Single edits to a nanobody against an AfsR/SARP family regulator

The starting design was a 125-residue nanobody (VHH), modelled with all three of its binding loops against a largely helical surface of a bacterial AfsR/SARP family transcriptional regulator. All structures and binding outcomes described here were predicted by computation, and none was measured.

Target sequence: MGRPVGFFERERYRQLRLHALEDMCARRRDQSRYADALRLGLLAVQSEPLRETAHRQVMQVHLAEGNAGEALRQYDGFRRLLQAELGLPPSSAMRSLVDDVRHSGP

Starting nanobody sequence: QVQLVESGGGSVQAGGSLRLSCAASGNTSRIYGMGWFRQGPGKEREGVASILILFGYTYYTDSVKGRFTISQDNAKNTIYLQMNSLKPEDTAMYFCAGSKKFLVLVLEEEDIEYWGRGTQVTVSS

The predicted pose of the binder on its target:
């Protein structure tokens, strides 16, 4: 069945949905509902796998739950995916977050 | 250009365990999902378990949850299926599968680019 809306309307809807998923993920994380938060964050990642903000939301869920190793795994997966598909590194903000996680010891 | 080679199949009595391995070789850089399918006598092939290679998230069909564990060794380009508490209903040809689709965790047959030749698992009562 053909779509009733044009390309720009579809793109706007896609962006609104992605922002909603990320916002819902953050709200569930703030409520300490980590399983629900992770599910929502992963839906955003699956919908747009190269979207850095979606991966950051998933990382933040892991960090809030105390799972620094899982957060770093998420980052490394994103880094490798981005390199394979676009030949780009993650943003400096994302790399700084990872550096803070790795250097949060004594 | 990708080859998947399964091993570890065999015969075991109900309640037993087996560990399947699938080594991937060739141009594997764009394989984002891997998993196991199985086909029992007179049945259609069904998905059993899958893993997202870059991220480690896993999925299991309901009938194997709690009994089977999928895992990976990225240094060896290999995935495993640890099968515990085996039942006669688990008797099937088990196939390794690889997908180029972005981050599809629950793999269907149409998502699969590469199939192994299969390894037989037989569970006797």
């Amino acid at each position: 069945m053909g779509r009733p809306v044009g390309f720009f309307e579809r793109e706007r809807y896609r962006q609104l949905r992605l922002h909603a998923l990320e916002d819902m993920c953050a709200r569930r994380r703030d409520q300490s509902r980590y399983a629900d938060a992770l599910r929502l964050g992963l839906l955003a990642v699956q919908s747009e796998p190269l979207r850095e903000t979606a991966h950051r939301q998933v990382m933040q869920v892991h960090l809030a739950e105390g799972n620094a190793g899982e957060a770093l795994r998420q980052y490394d997966g994103f880094r490798r995916l981005l390199q394979a598909e676009l030949g780009l590194p993650p943003s400096s903000a994302m790399r700084s977050l990872v550096d803070d996680v790795r250097h949060s010891g004594p | 250009q990708v080859q998947l080679v399964e091993s570890g199949g065999g015969s075991v009595q109900a309640g037993g365990s087996l560990r399947l391995s699938c080594a991937a070789s060739g141009n594997t850089s764009r394989i984002y999902g891997m998993g196991w399918f199985r086909q029992g006598p007179g049945k259609e092939r069904e998905g059993v378990a899958s893993i997202l290679i870059l991220f480690g998230y896993t999925y299991y069909t309901d009938s194997v949850k709690g009994r089977f564990t999928i895992s990976q060794d990225n240094a060896k380009n290999t995935i495993y299926l640890q099968m515990n508490s085996l039942k006669p209903e688990d008797t099937a040809m088990y196939f390794c599968a690889g997908s180029k689709k972005f981050l599809v965790l629950v793999l269907e047959e149409e998502d699969i680019e590469y199939w192994g030749r299969g390894t037989q698992v037989t569970v006797s009562s």

Residues are numbered sequentially along each chain, not by an antibody scheme. In CDR1, Arg30 formed a salt bridge with target Glu85 and a hydrogen bond to the backbone of Ala84, while Tyr32 rested on target Leu81 and hydrogen-bonded to Glu85. In CDR2, Leu54 lay against target Arg80 and Leu81, and Phe55 against His55, Gln74, Gly77 and Phe78. Tyr57 touched target Leu42 and Gln74 and hydrogen-bonded to His62 and Gln74. In CDR3, Phe102 met target Pro49 and Glu85, and Leu103 met Val45 and Pro49. Each mutant carried one edit and was compared with the baseline, the best design up to that point.

With Gly56 to Glu in CDR2, predicted binding deteriorated sharply. The glycine had only grazed target Arg73, and the mutant could not be placed reliably on the target. Although glutamate might have paired with that arginine, the loop may need the small size or backbone freedom of glycine.

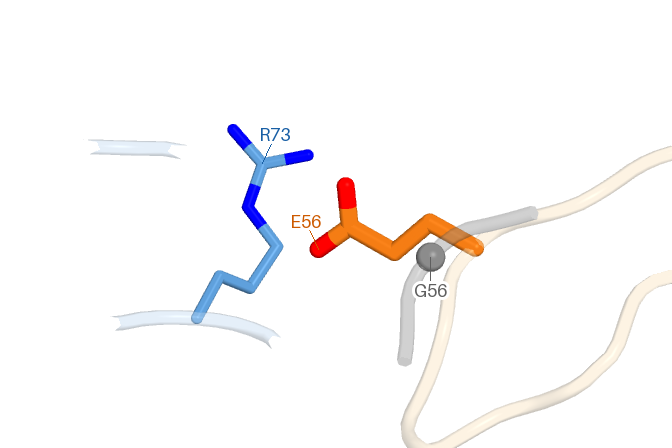
Gly56 to Glu near target Arg73, with the old side chain in gray, the new one in orange and target residues in blue. Each close-up shows one of several predicted models, with close polar atoms joined by dashes; some don't hold up in repeat predictions, and the text doesn't count them.

Phe102 to Pro in CDR3 improved predicted binding greatly, and this mutant became the baseline. Proline kept the contact with target Pro49 and exchanged Glu85 for Leu81. Elsewhere in the binder, Tyr32 settled against Glu85, and Tyr57 lost its packing with Gln74 but kept the hydrogen bond. The compact ring plausibly suited the two nonpolar target residues and may also have stiffened the loop.

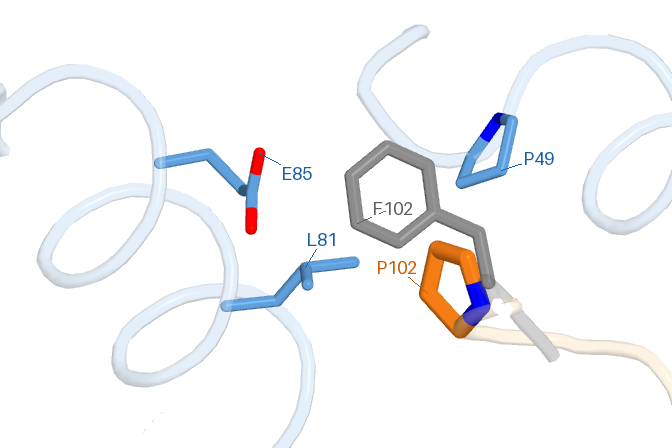
Phe102 to Pro, with target Pro49, Leu81 and Glu85.

Leu103 to Arg, also in CDR3, was expected to weaken the complex severely. Leucine in the baseline lay against target Val45, Gln46 and Pro49, whereas the mutant had no dependable binding position. A long, charged side chain was probably a poor match for this mostly nonpolar patch.

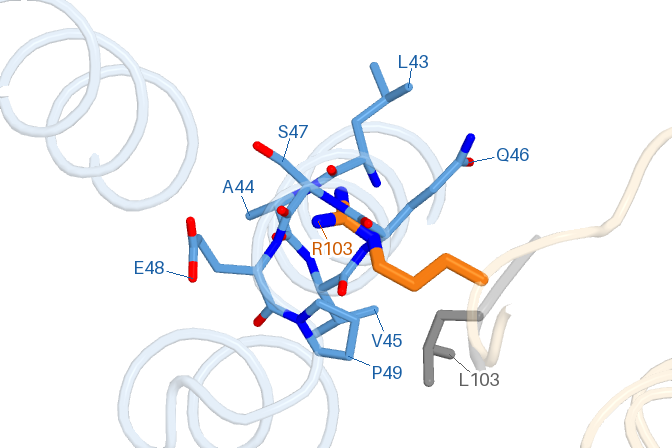
Leu103 to Arg laid onto the earlier design's pose, with target residues Leu43 through Pro49.

The binder bearing Arg30 to Leu in CDR1 underperformed the baseline in the prediction. Arginine had bonded to target Glu85 and the Ala84 backbone, but leucine made no lasting contact. Its hydrocarbon side chain could supply neither the charge nor the hydrogen bond.

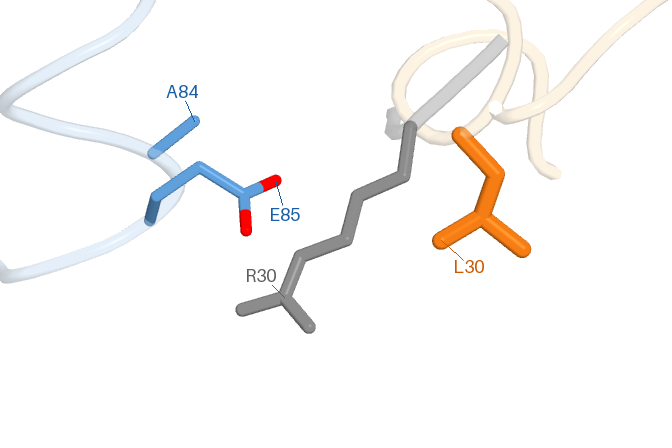
Arg30 to Leu, with target Ala84 and Glu85.

Introducing Pro102 to Asn greatly decreased the computed affinity. Asparagine touched the same target residues as proline, Pro49 and Leu81, so the contacts alone did not explain the loss. A polar amide may sit poorly there, or the loop may have missed the rigidity of proline.

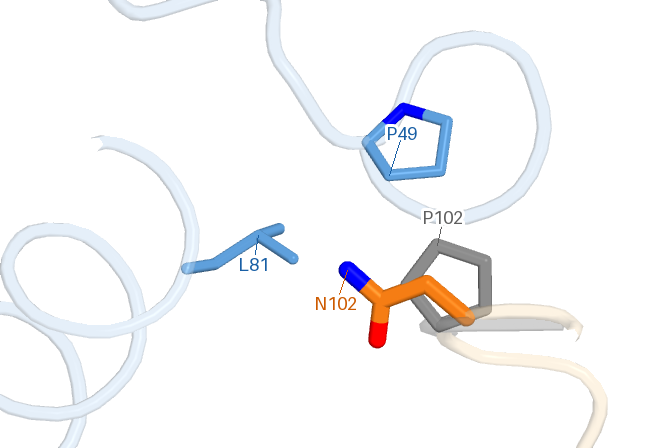
Pro102 to Asn, with target Pro49 and Leu81.

According to the prediction, Leu103 to Asn made the binder worse at holding the target. Asparagine stayed against target Gln46 and Pro49 and added a hydrogen bond to the Gln46 backbone, but it lost Val45. The new bond apparently did not make up for the nonpolar contact that leucine had provided.

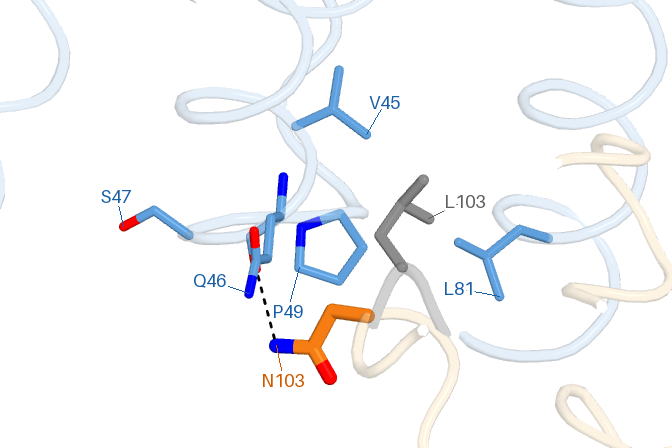
Leu103 to Asn, with target Val45, Gln46 and Pro49 among the residues drawn.

For Tyr57 to Trp in CDR2, modelled binding fell steeply. Tyrosine had rested on target Leu42 and hydrogen-bonded to His62 and Gln74, and the mutant gave no trustworthy arrangement of the complex. Tryptophan is also aromatic, but it is bulkier and lacks the hydroxyl, so it probably could not reproduce those bonds.

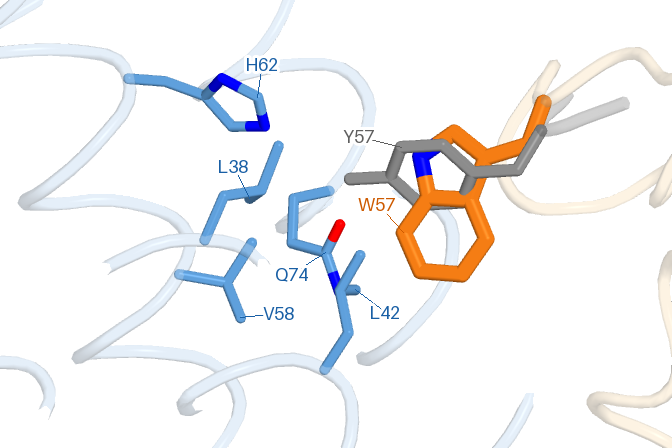
Tyr57 to Trp, with target Leu42, His62, Gln74 and neighbors.

Arg30 to Asn lowered predicted binding relative to the baseline. Like leucine, asparagine kept no steady hold on the target, and the links to Ala84 and Glu85 disappeared. Polarity alone was evidently insufficient, which suggested that the reach and positive charge of arginine mattered.

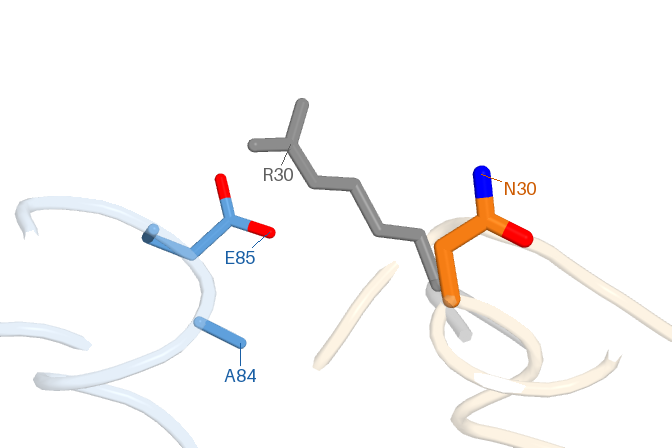
Arg30 to Asn, with target Ala84 and Glu85.

Tyr57 to Ile was expected to leave the complex much weaker. The model could not settle on a placement for this mutant. Isoleucine might suit target Leu42, but its shorter, nonpolar side chain could not replace the hydrogen bonds from tyrosine to His62 and Gln74.

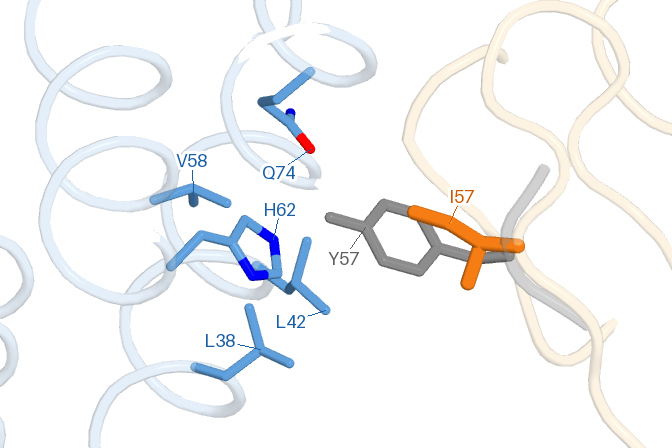
Tyr57 to Ile laid onto the earlier design's pose, with target Leu42, His62, Gln74 and neighbors.

The binder bearing Phe55 to Leu in CDR2 was predicted to fall far short of the baseline. Phenylalanine had nestled among target His55, Gln74, Gly77 and Phe78, while the mutant's position was uncertain. Because Gly77 has no side chain, it probably leaves a hollow on the helix that a flat ring fills better than leucine does.

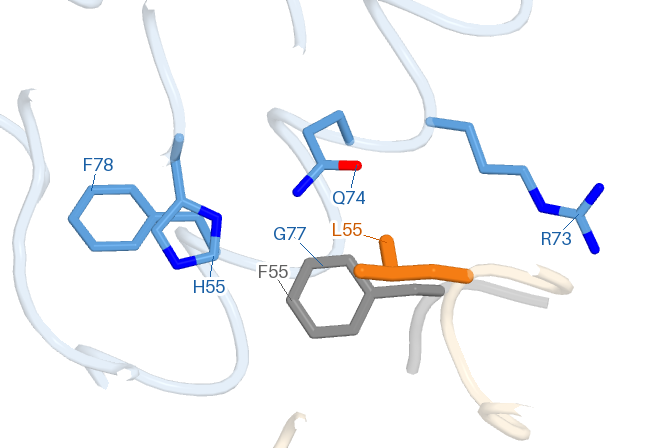
Phe55 to Leu, with target His55, Arg73, Gln74, Gly77 and Phe78.

Introducing Leu54 to Gln in CDR2 greatly reduced the predicted affinity. Glutamine remained against target Arg80 but no longer reached Leu81. A polar amide was probably a poorer partner than leucine for the hydrocarbon surface on this part of the helix.

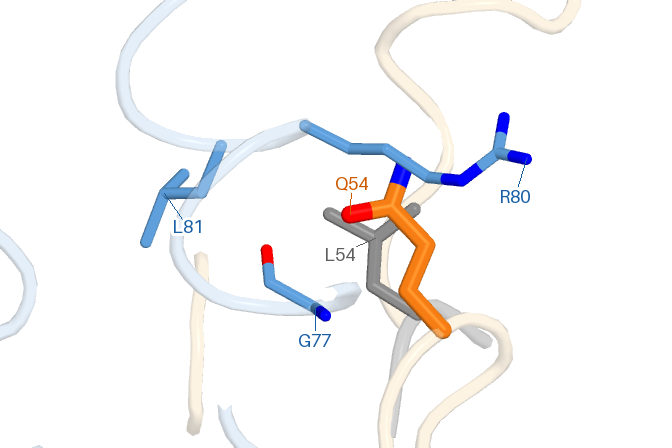
Leu54 to Gln, with target Gly77, Arg80 and Leu81.

By the prediction, Phe55 to Val made the binder far worse at holding the target. No convincing placement emerged to replace the fit of phenylalanine among target His55, Gln74, Gly77 and Phe78. Valine is smaller still than leucine, and the two results suggested that this site needed the size or shape of a ring as well as hydrophobicity.

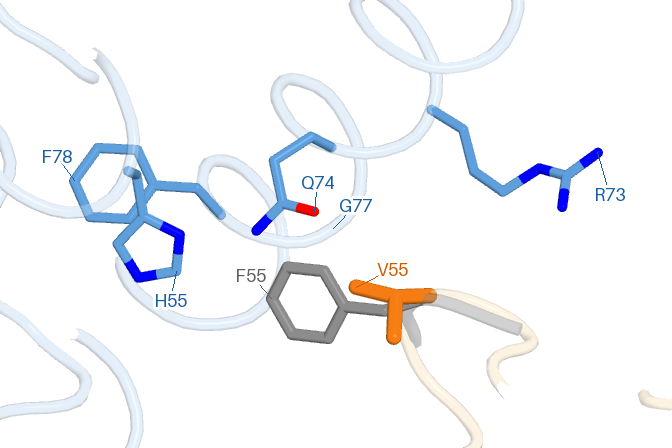
Phe55 to Val laid onto the earlier design's pose, with target His55, Arg73, Gln74, Gly77 and Phe78.

With Leu54 to Trp, predicted binding improved, and the mutant became the baseline, carrying Pro102 with it. Tryptophan lay against target Arg80 and gave up Leu81, just as glutamine had, so the list of contacts could not account for their opposite outcomes. The broad indole may have covered the arginine more effectively, possibly through a cation–π interaction.

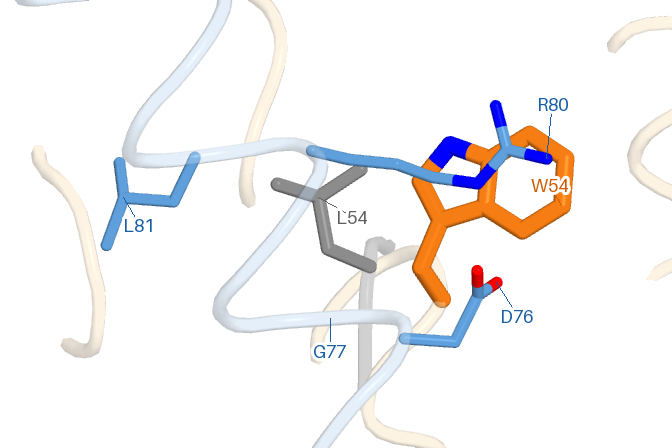
Leu54 to Trp, with target Asp76, Gly77, Arg80 and Leu81.

Leu103 to Arg, now made alongside Trp54, bound far less well than the baseline in the prediction. The contacts of leucine with target Val45, Gln46 and Pro49 again gave way to an unreliable model of the complex. The mismatch between a charged side chain and this patch seemed to persist despite the change in CDR2.

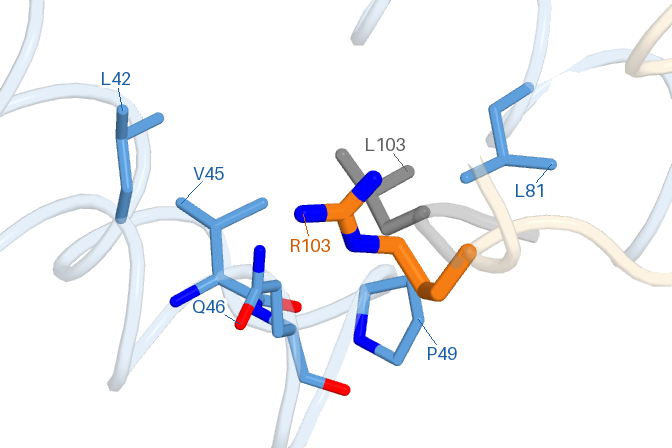
Leu103 to Arg, with target Leu42, Val45, Gln46, Pro49 and Leu81.

Glu110 to Asp in CDR3 was expected to leave the complex essentially unchanged, and the baseline was kept. Neither residue made a persistent contact with the target. Shortening the side chain while preserving its charge presumably disturbed little.

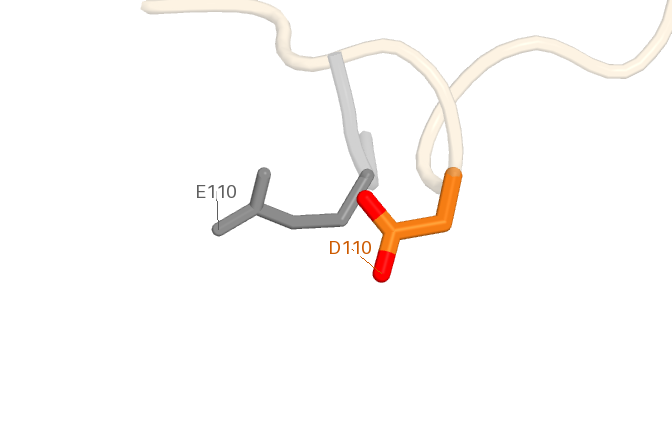
Glu110 to Asp, with no target residue close enough to be drawn.

The binder bearing Tyr57 to Ser badly underperformed the baseline in the prediction. Tyrosine in this baseline lay against target Leu42 and Gln74 and hydrogen-bonded to His62 and Gln74, and serine maintained none of these contacts. Binder Trp54 gained contacts with Leu81 and Ala84, but these did not compensate. Serine has a hydroxyl, though probably too near the backbone to reach the same partners.

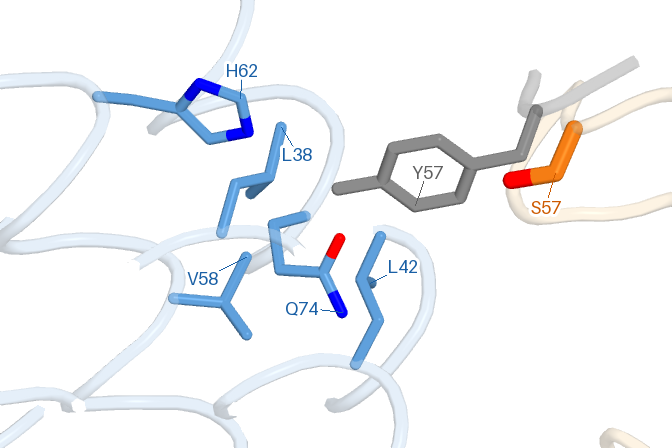
Tyr57 to Ser, with target Leu42, His62, Gln74 and neighbors.

The best design overall carried two edits, Phe102 to Pro and Leu54 to Trp. It was predicted to bind far better than the starting design, and its interface was modelled with confidence.

Final nanobody sequence: QVQLVESGGGSVQAGGSLRLSCAASGNTSRIYGMGWFRQGPGKEREGVASILIWFGYTYYTDSVKGRFTISQDNAKNTIYLQMNSLKPEDTAMYFCAGSKKPLVLVLEEEDIEYWGRGTQVTVSS

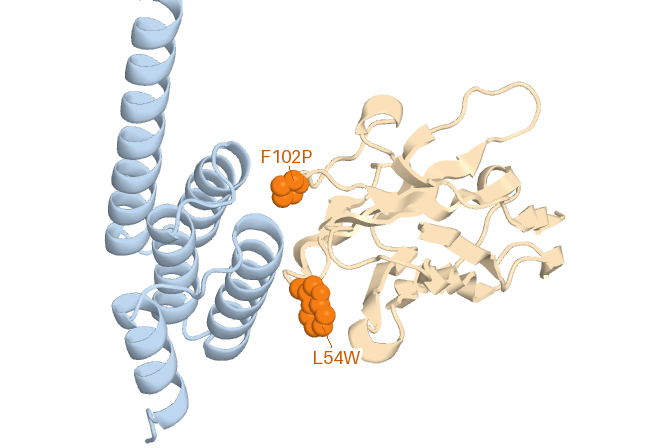
The final complex, with the target in pale blue, the binder in pale orange and the side chains that differ from the start as orange spheres.

For this target, the predictions favored three aromatic side chains in CDR2: tryptophan at 54 against target Arg80, phenylalanine at 55 among His55, Gln74, Gly77 and Phe78, and tyrosine at 57, touching Leu42 and bonding to His62 and Gln74. Between them, glycine was preferred at 56. In CDR3 they favored nonpolar residues, with proline at 102 against target Pro49 and Leu81 and leucine at 103 against Val45, Gln46 and Pro49. In CDR1 they favored arginine at 30 for its salt bridge to target Glu85. Binder Tyr32 also contacted Leu81, Ala84 and Glu85, but was never varied.

The predictions argued against the polar or charged replacements tried at binder positions 54, 56, 102 and 103, smaller aliphatic residues at 55, and neutral residues at 30. At 57, neither a larger ring, an aliphatic side chain nor a short hydroxyl-bearing one could stand in for tyrosine.